# Minibinder variants against a bacterial cell division inhibitor

The target is a bacterial cell division inhibitor: MKIYRLHKKQNLPISKSQAWEFLSSPKNLKTITPDYMGFNILSGGDKPMFAGQIIQYIVTPVLGIKTKWVTEIAHVVDGEYFVDEQRFGPYALWHHKHFIKEIDGGVEMEDIIDYKLPMGFLGQLVHPILVKPKLEEIFNYRTNKLEELFGKY

The starting minibinder is: ERIVRFRLSKKRIVEFEVDEGNIDVEDIAKRLIKEVPDATKKYDEYFGFYVYIYTNEDGEDVVFVYFPGEGILAQFINNELVEKIRKR

Co-folded model of the target and the binder:
């Protein structure tokens, strides 16, 4: 039984306030998620972020099978960071910390995801083949899209 | 234009001739799975992959993982990745 961590940092030439406004709106998640995911918010995404918020959405894999994901916003410190956790979805554990920090000339955005796969030991075999590369691909897309929207640092 | 080999046991190897520019992973997976009809089959609908598991005559634990959406087929023997093919 293994807990994995994905840890990414990205600098953008924008204010902390701009970064927070973008990150704290659930609808913007779709903007930075690859199209093939078929990302669609069902409920909970139309309100300002708050601790205890439940967001329901669907991801549609390439094969067209709809998969429901339910997220809880577990912690929010306004303008500083928030944490989302999976309540229902593909992972045995999914805990995602989003930090922003003012730096010279912009902001550093930091993502820390602790996650655990289903299927016990078999999940550990699958992780390097699909899950880790898929998460890397998703975050590479996110990095590039944020640069398109806000510029390179 | 190469040969891909999957070792099912020490005495049993299945070979496929492939065009590296156009590997038909689905066909290979279908043909390979027929060679291990008694394997335990599992499917994960969230990540879209199949797992086929058996212990061969040599006592080795063999696992095939097939990702139809990604066009990936991978083989593990005793938890070690020994072969992986990808549509690309």
């Amino acid at each position: 039984m293994k807990i994995y961590r994905l840890h990414k940092k990205q600098n953008l030439p924008i204010s902390k306030s701009q970064a927070w406004e973008f990150l704290s709106s659930p609808k913007n998640l779709k903007t930075i998620t690859p199209d093939y995911m078929g990302f669609n918010i069902l409920s909970g995404g139309d309100k300002p972020m708050f601790a205890g918020q439940i967001i329901q959405y669907i991801v549609t894999p390439v094969l067209g099978i709809k998969t429901k994901w339910v997220t809880e916003i577990a912690h929010v410190v306004d303008g500083e960071y928030f944490v989302d956790e999976q309540r229902f979805g593909p992972y045995a554990l999914w805990h995602h910390k989003h930090f922003i920090k003012e730096i010279d000339g912009g902001v550093e955005m930091e993502d820390i995801i602790d996650y655990k796969l289903p299927m016990g030991f078999l999940g550990q075999l699958v992780h390097p083949i699909l899950v880790k590369p898929k998460l890397e691909e998703i975050f590479n897309y996110r990095t590039n899209k944020l640069e398109e929207l806000f510029g390179k640092y | 234009e190469r040969i891909v080999r999957f070792r099912l046991s020490k005495k049993r190897i299945v070979e496929f001739e492939v065009d590296e520019g156009n590997i038909d992973v689905e066909d290979i997976a279908k043909r390979l799975i027929k060679e291990v009809p008694d394997a335990t089959k599992k499917y994960d609908e969230y990540f879209g992959f199949y797992v086929y598991i058996y212990t061969n005559e040599d006592g080795e634990d063999v696992v095939f993982v097939y990702f139809p959406g990604e066009g990936i087929l991978a083989q593990f023997i005793n938890n070690e990745l020994v072969e992986k093919i990808r549509k690309r």

All effects on binding are estimated from modeled structures, and none has been tested experimentally.

## Round 1: Y46F and G69N

Together, the binder mutations Y46F and G69N are predicted to be advantageous. Loop residue Y46 rests against the target's T67 and P90; phenylalanine keeps those contacts and adds V59, plausibly because a ring without the hydroxyl suits this largely nonpolar patch. In another loop, G69 only grazes target L63, whereas N69 meets V62. Binder I72 also gains target I129, while binder V65 eases away from target V126. Neither mutation can take sole credit, and both enter the working design.

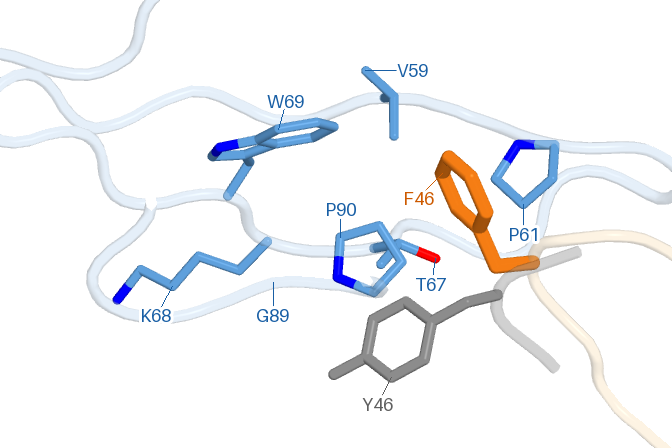
Y46F, with the old side chain in gray, the new one in orange, and target residues including V59, T67 and P90 in blue. Only one of the repeated predictions is pictured each time, with dashes for its possible hydrogen bonds; some don't hold up in repeat predictions, and the text doesn't count them.

## Round 2: F67Y and I72Y

The pair F67Y and I72Y is predicted to be severely damaging. F67, on strand 5, lies against the target's helical residues V126, I129 and L130, and I72 on strand 6 also meets I129. The variant cannot be placed reliably on the target. Burying hydroxyls against these aliphatic side chains may be costly, as may the extra bulk at position 72.

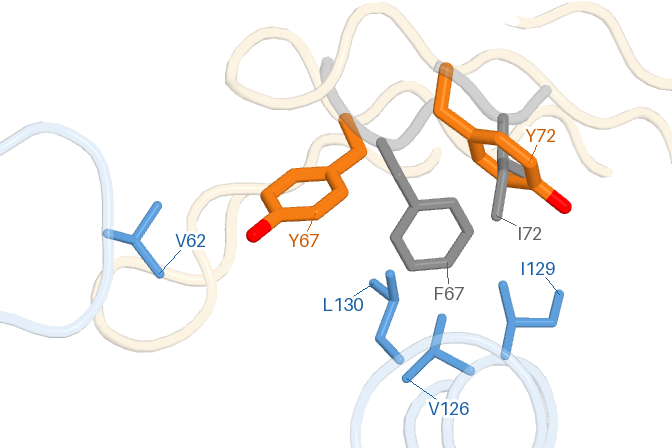
F67Y and I72Y beside target V62, V126, I129 and L130.

## Round 3: F46D

F46D is predicted to be damaging, so phenylalanine stays. Aspartate retains target P90 but loses V59 and T67. Binder F47 picks up target P90 and M119, while binder K42 and I53 lose target M119 and L122, respectively. A short, charged side chain probably covers this patch less well than a ring.

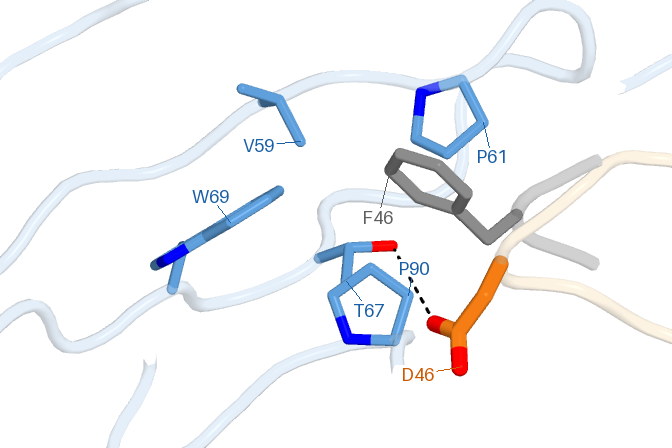
F46D with target V59, P61, T67, W69 and P90.

## Round 4: K42G and F49L

Combining K42G with F49L is expected to do heavy damage. K42 on strand 3 touches target M119, and F49 on strand 4 spans target M119 and V126. Both mutations remove side-chain surface, and no dependable binding arrangement emerges. Glycine could also loosen the strand, but the two effects cannot be separated.

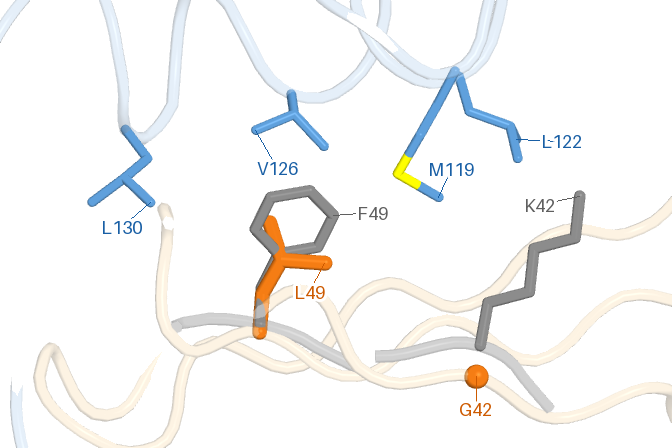
K42G and F49L, laid onto the earlier design's pose, near target M119, L122, V126 and L130.

## Round 5: F46A and E70Y

For F46A with E70Y, the predicted effect is damaging. Alanine keeps target T67 and P90 but falls short of V59. Loop residue E70 contacts target L130; tyrosine adds V62, L63 and K134, including a hydrogen bond to the V62 backbone. Binder F47 also gains target P90. These additions may fail to repay the loss of the F46 ring, and neither mutation is kept.

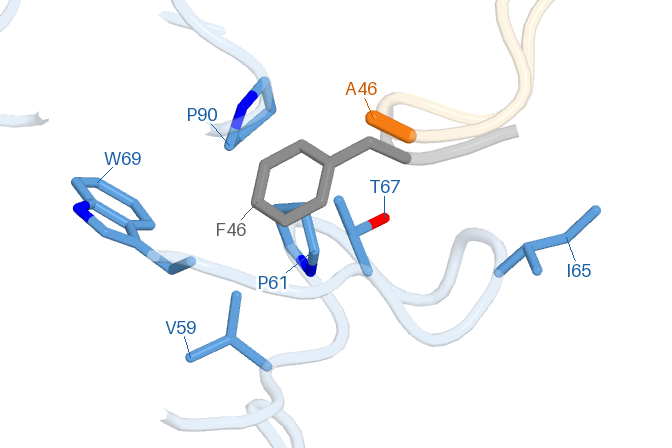
F46A among target residues including V59, T67 and P90.

## Round 6: F49D

On its own, F49D is predicted to be highly damaging. The ring that covers target M119 and V126 gives way to a carboxylate, and the modeled complex becomes uncertain. Methionine and valine offer little to compensate for stripping water from a charge, which suggests that this strand position needs a hydrophobic residue.

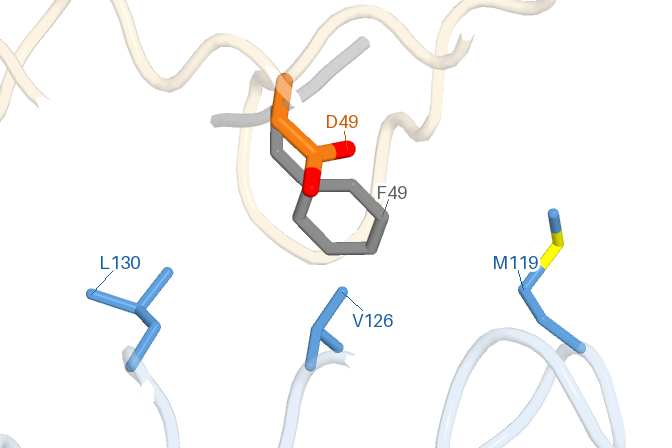
F49D facing target M119, V126 and L130.

## Round 7: A74L

The prediction for A74L is strongly damaging. A74 sits on strand 6, just brushing target I129. Leucine might seem a natural way to extend that contact, but the variant has no well-defined placement. There may simply be too little room for it.

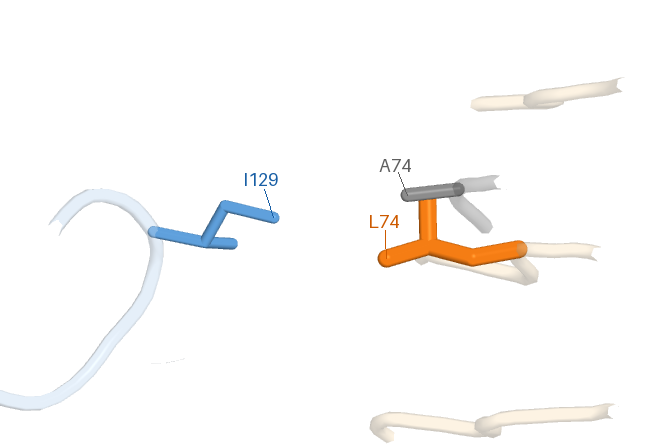
A74L next to target I129.

## Round 8: D44G

D44G is predicted to be very damaging. D44, on strand 3, leans against target M119, and with glycine there the binder finds no convincing fit. Removing the side chain gives up that contact surface and frees the backbone, which may destabilize the strand.

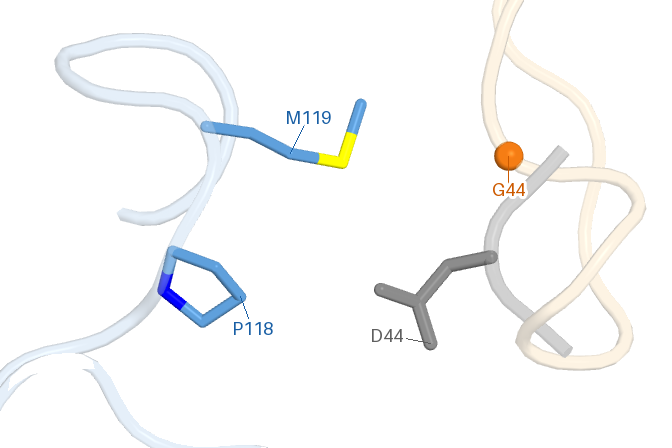
D44G, overlaid on the earlier design's pose, with target P118 and M119.

## Round 9: D44I and F47H

Introducing D44I and F47H together is expected to be severely damaging. D44 adjoins target M119, while loop residue F47 nestles among target Y91, P118 and V131. The new contacts cannot be read with any certainty. Histidine is smaller and more polar than phenylalanine and may suit that hydrophobic site poorly, though isoleucine could share the blame.

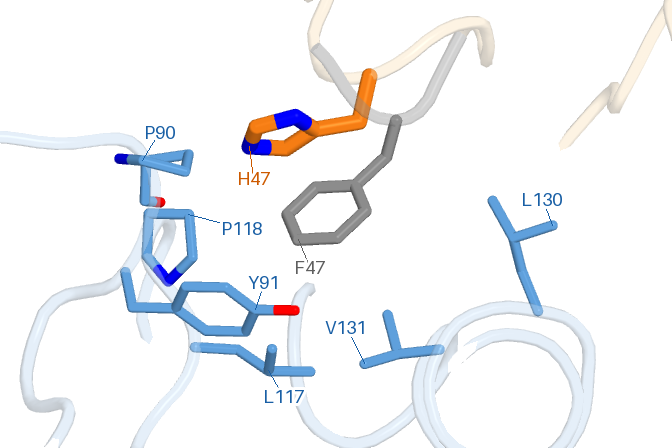
F47H, laid onto the earlier design's pose, among target residues including Y91, L117, P118 and V131.

## Round 10: A74G

A74G is predicted to do major damage. Alanine's faint contact with target I129 is replaced by no persistent contact at all, a loss that seems too small to explain the result. Since leucine also fares badly, alanine may be compact enough to fit while supporting the strand better than glycine.

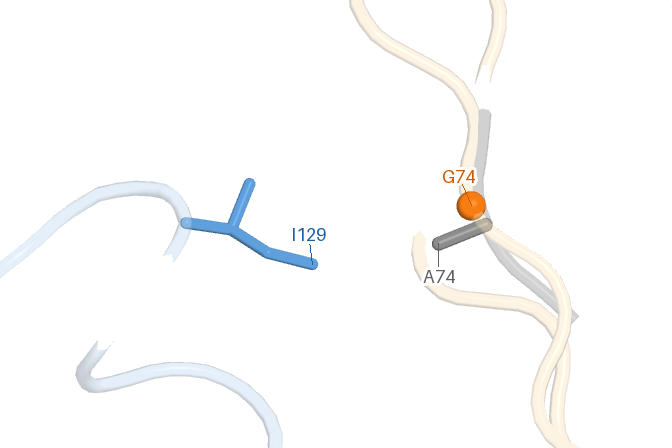
A74G beside target I129.

## Round 11: E45V and F76I

With E45V and F76I, the predicted effect is highly damaging. Loop residue E45 only skims target I65, whereas F76 on strand 6 lies across the target's helical L125 and I129. The variant's position on the target is unresolved. A shorter, beta-branched isoleucine may not reproduce the ring's reach, but the contribution of E45V is unknown.

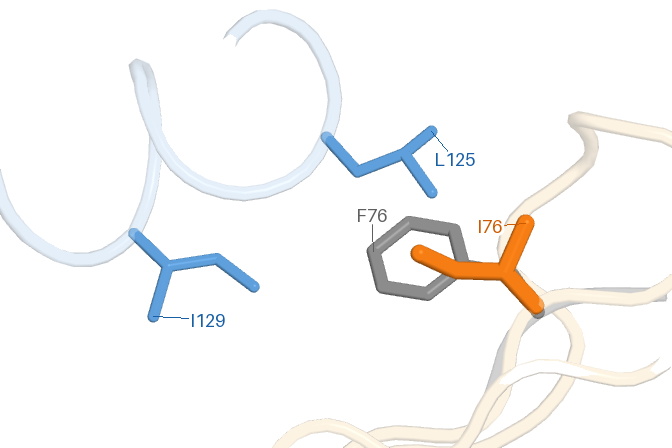
F76I, superimposed on the earlier design's pose, with target L125 and I129.

## Round 12: F47I and F76Y

F47I paired with F76Y is predicted to be very damaging. One mutation removes the ring beside target Y91, P118 and V131; the other adds a hydroxyl near target L125 and I129. Either could disturb a close nonpolar fit, and there is no trustworthy complex to show which does.

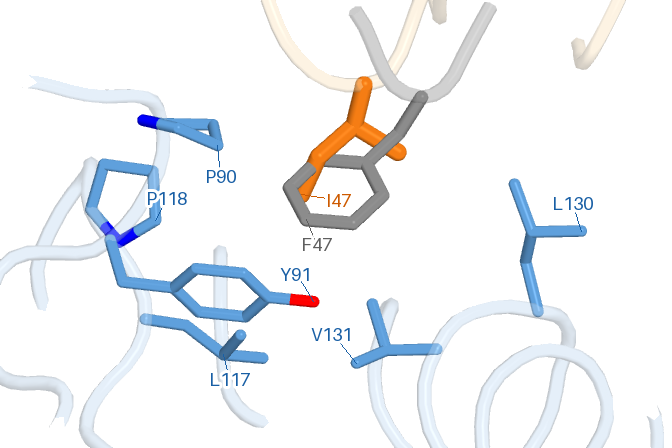
F47I with target residues including Y91, L117, P118 and V131.

## Round 13: E45T and I53L

Making E45T and I53L together is expected to be strongly damaging. E45 has only a glancing contact with target I65, and I53 on strand 4 meets target L122. No clear binding mode remains, and the old contacts do little to explain so large an effect. Leucine's different branching, or the lost charge at position 45, might matter.

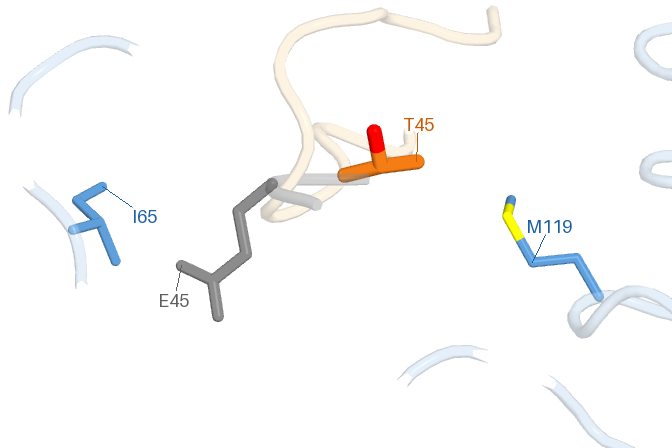
E45T, overlaid on the earlier design's pose, near target I65 and M119.

## Round 14: E45Y and E70F

The combination of E45Y and E70F is predicted to be severely damaging. These loop glutamates lie near target I65 and against target L130, respectively, and with rings in their place the binder cannot be positioned reliably. Every replacement of either glutamate so far belongs to a poorer variant, hinting that their charge helps, although neither has been changed alone. The working design is still that of round 1.

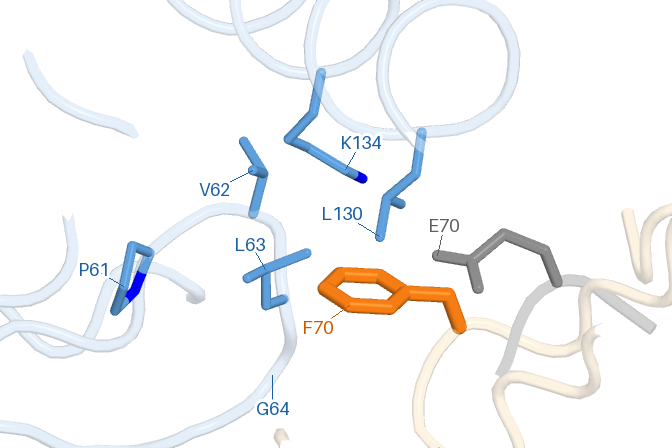
E70F with target residues including V62, L63, L130 and K134.

## Round 15: D44F and V65T

The combination of D44F and V65T is predicted to be advantageous. Where aspartate touches only target M119, phenylalanine also reaches L122, plausibly extending the hydrophobic interface. On strand 5, T65 makes a fuller contact with target V126 than the similarly shaped valine does. Binder F47 gains target M119 as binder K42 loses it, and binder F49 gains target L130. The credit cannot be divided, and both mutations join the working design.

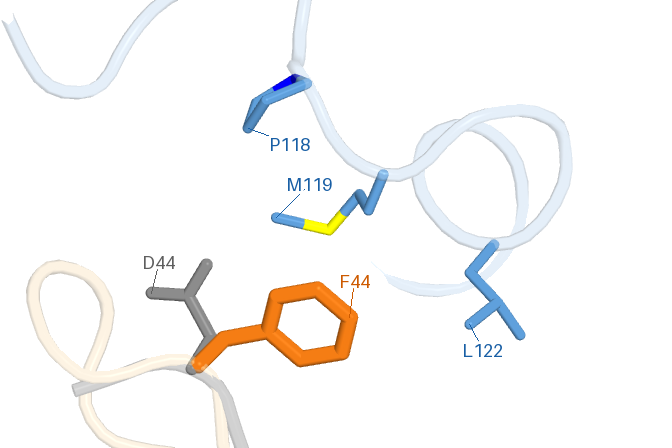
D44F alongside target P118, M119 and L122.

## Round 16: V51A

V51A is predicted to be advantageous and is carried forward. On strand 4, alanine still touches target L122, while binder N79 shifts from target F121 to L125. The contacts alone do not explain the gain. Perhaps a smaller side chain lets the target helix settle more comfortably now that binder F44 also meets L122.

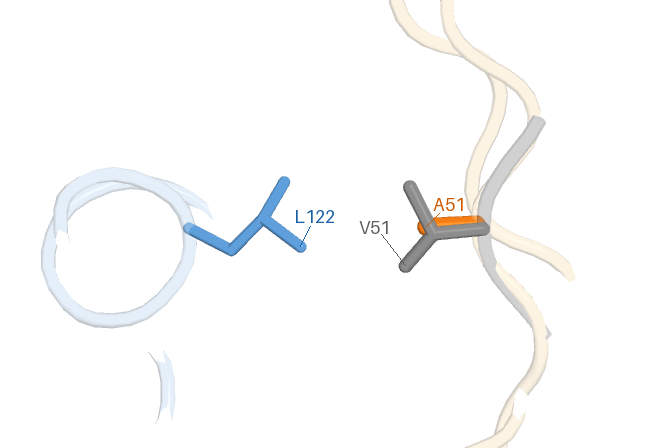
V51A opposite target L122.

## The final design and what the target wants

The best design carries D44F, Y46F, V51A, V65T and G69N, and is predicted to bind far better than the start, with a well-defined modeled interface.

Its sequence is: ERIVRFRLSKKRIVEFEVDEGNIDVEDIAKRLIKEVPDATKKYFEFFGFYAYIYTNEDGEDVVFTYFPNEGILAQFINNELVEKIRKR

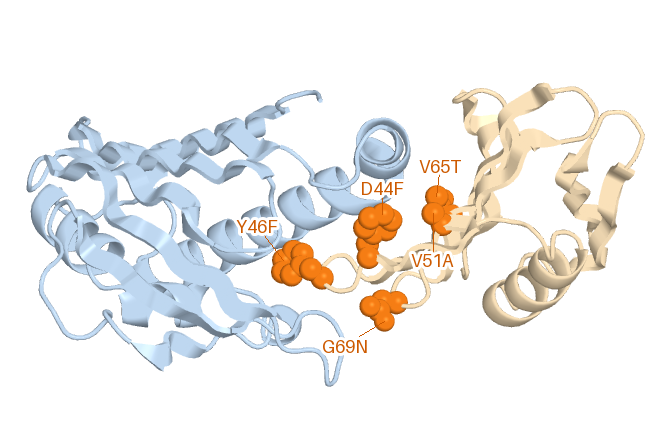
The whole final complex, with the target in pale blue, the binder in pale orange, and side chains that differ from the start as orange spheres.

The predictions favor a largely hydrophobic binder sheet laid against the target's helical L122, L125, V126, I129 and L130. Binder F49, F67 and F76 supply broad nonpolar rings, supported by I53, V63 and I72. Phenylalanine is also favored at binder position 44, against target M119 and L122; at 46, against target V59, P61, T67, P90 and Y91; and at 47, among target Y91, L117, P118, M119 and V131.

Between these rings, the favored binder residues are compact: alanine at 51 and 74, and threonine at 65. The loop glutamates are retained, with E45 against target I65 and E70 forming a salt bridge to target K134.

The models argue most directly against aspartate at binder positions 46 and 49, glycine at 44 and 74, and leucine at 74. Paired mutations suggest, less certainly, avoiding tyrosine at 67, 72 and 76, removal of the rings at 47, 49 and 76, and replacement of E45 or E70.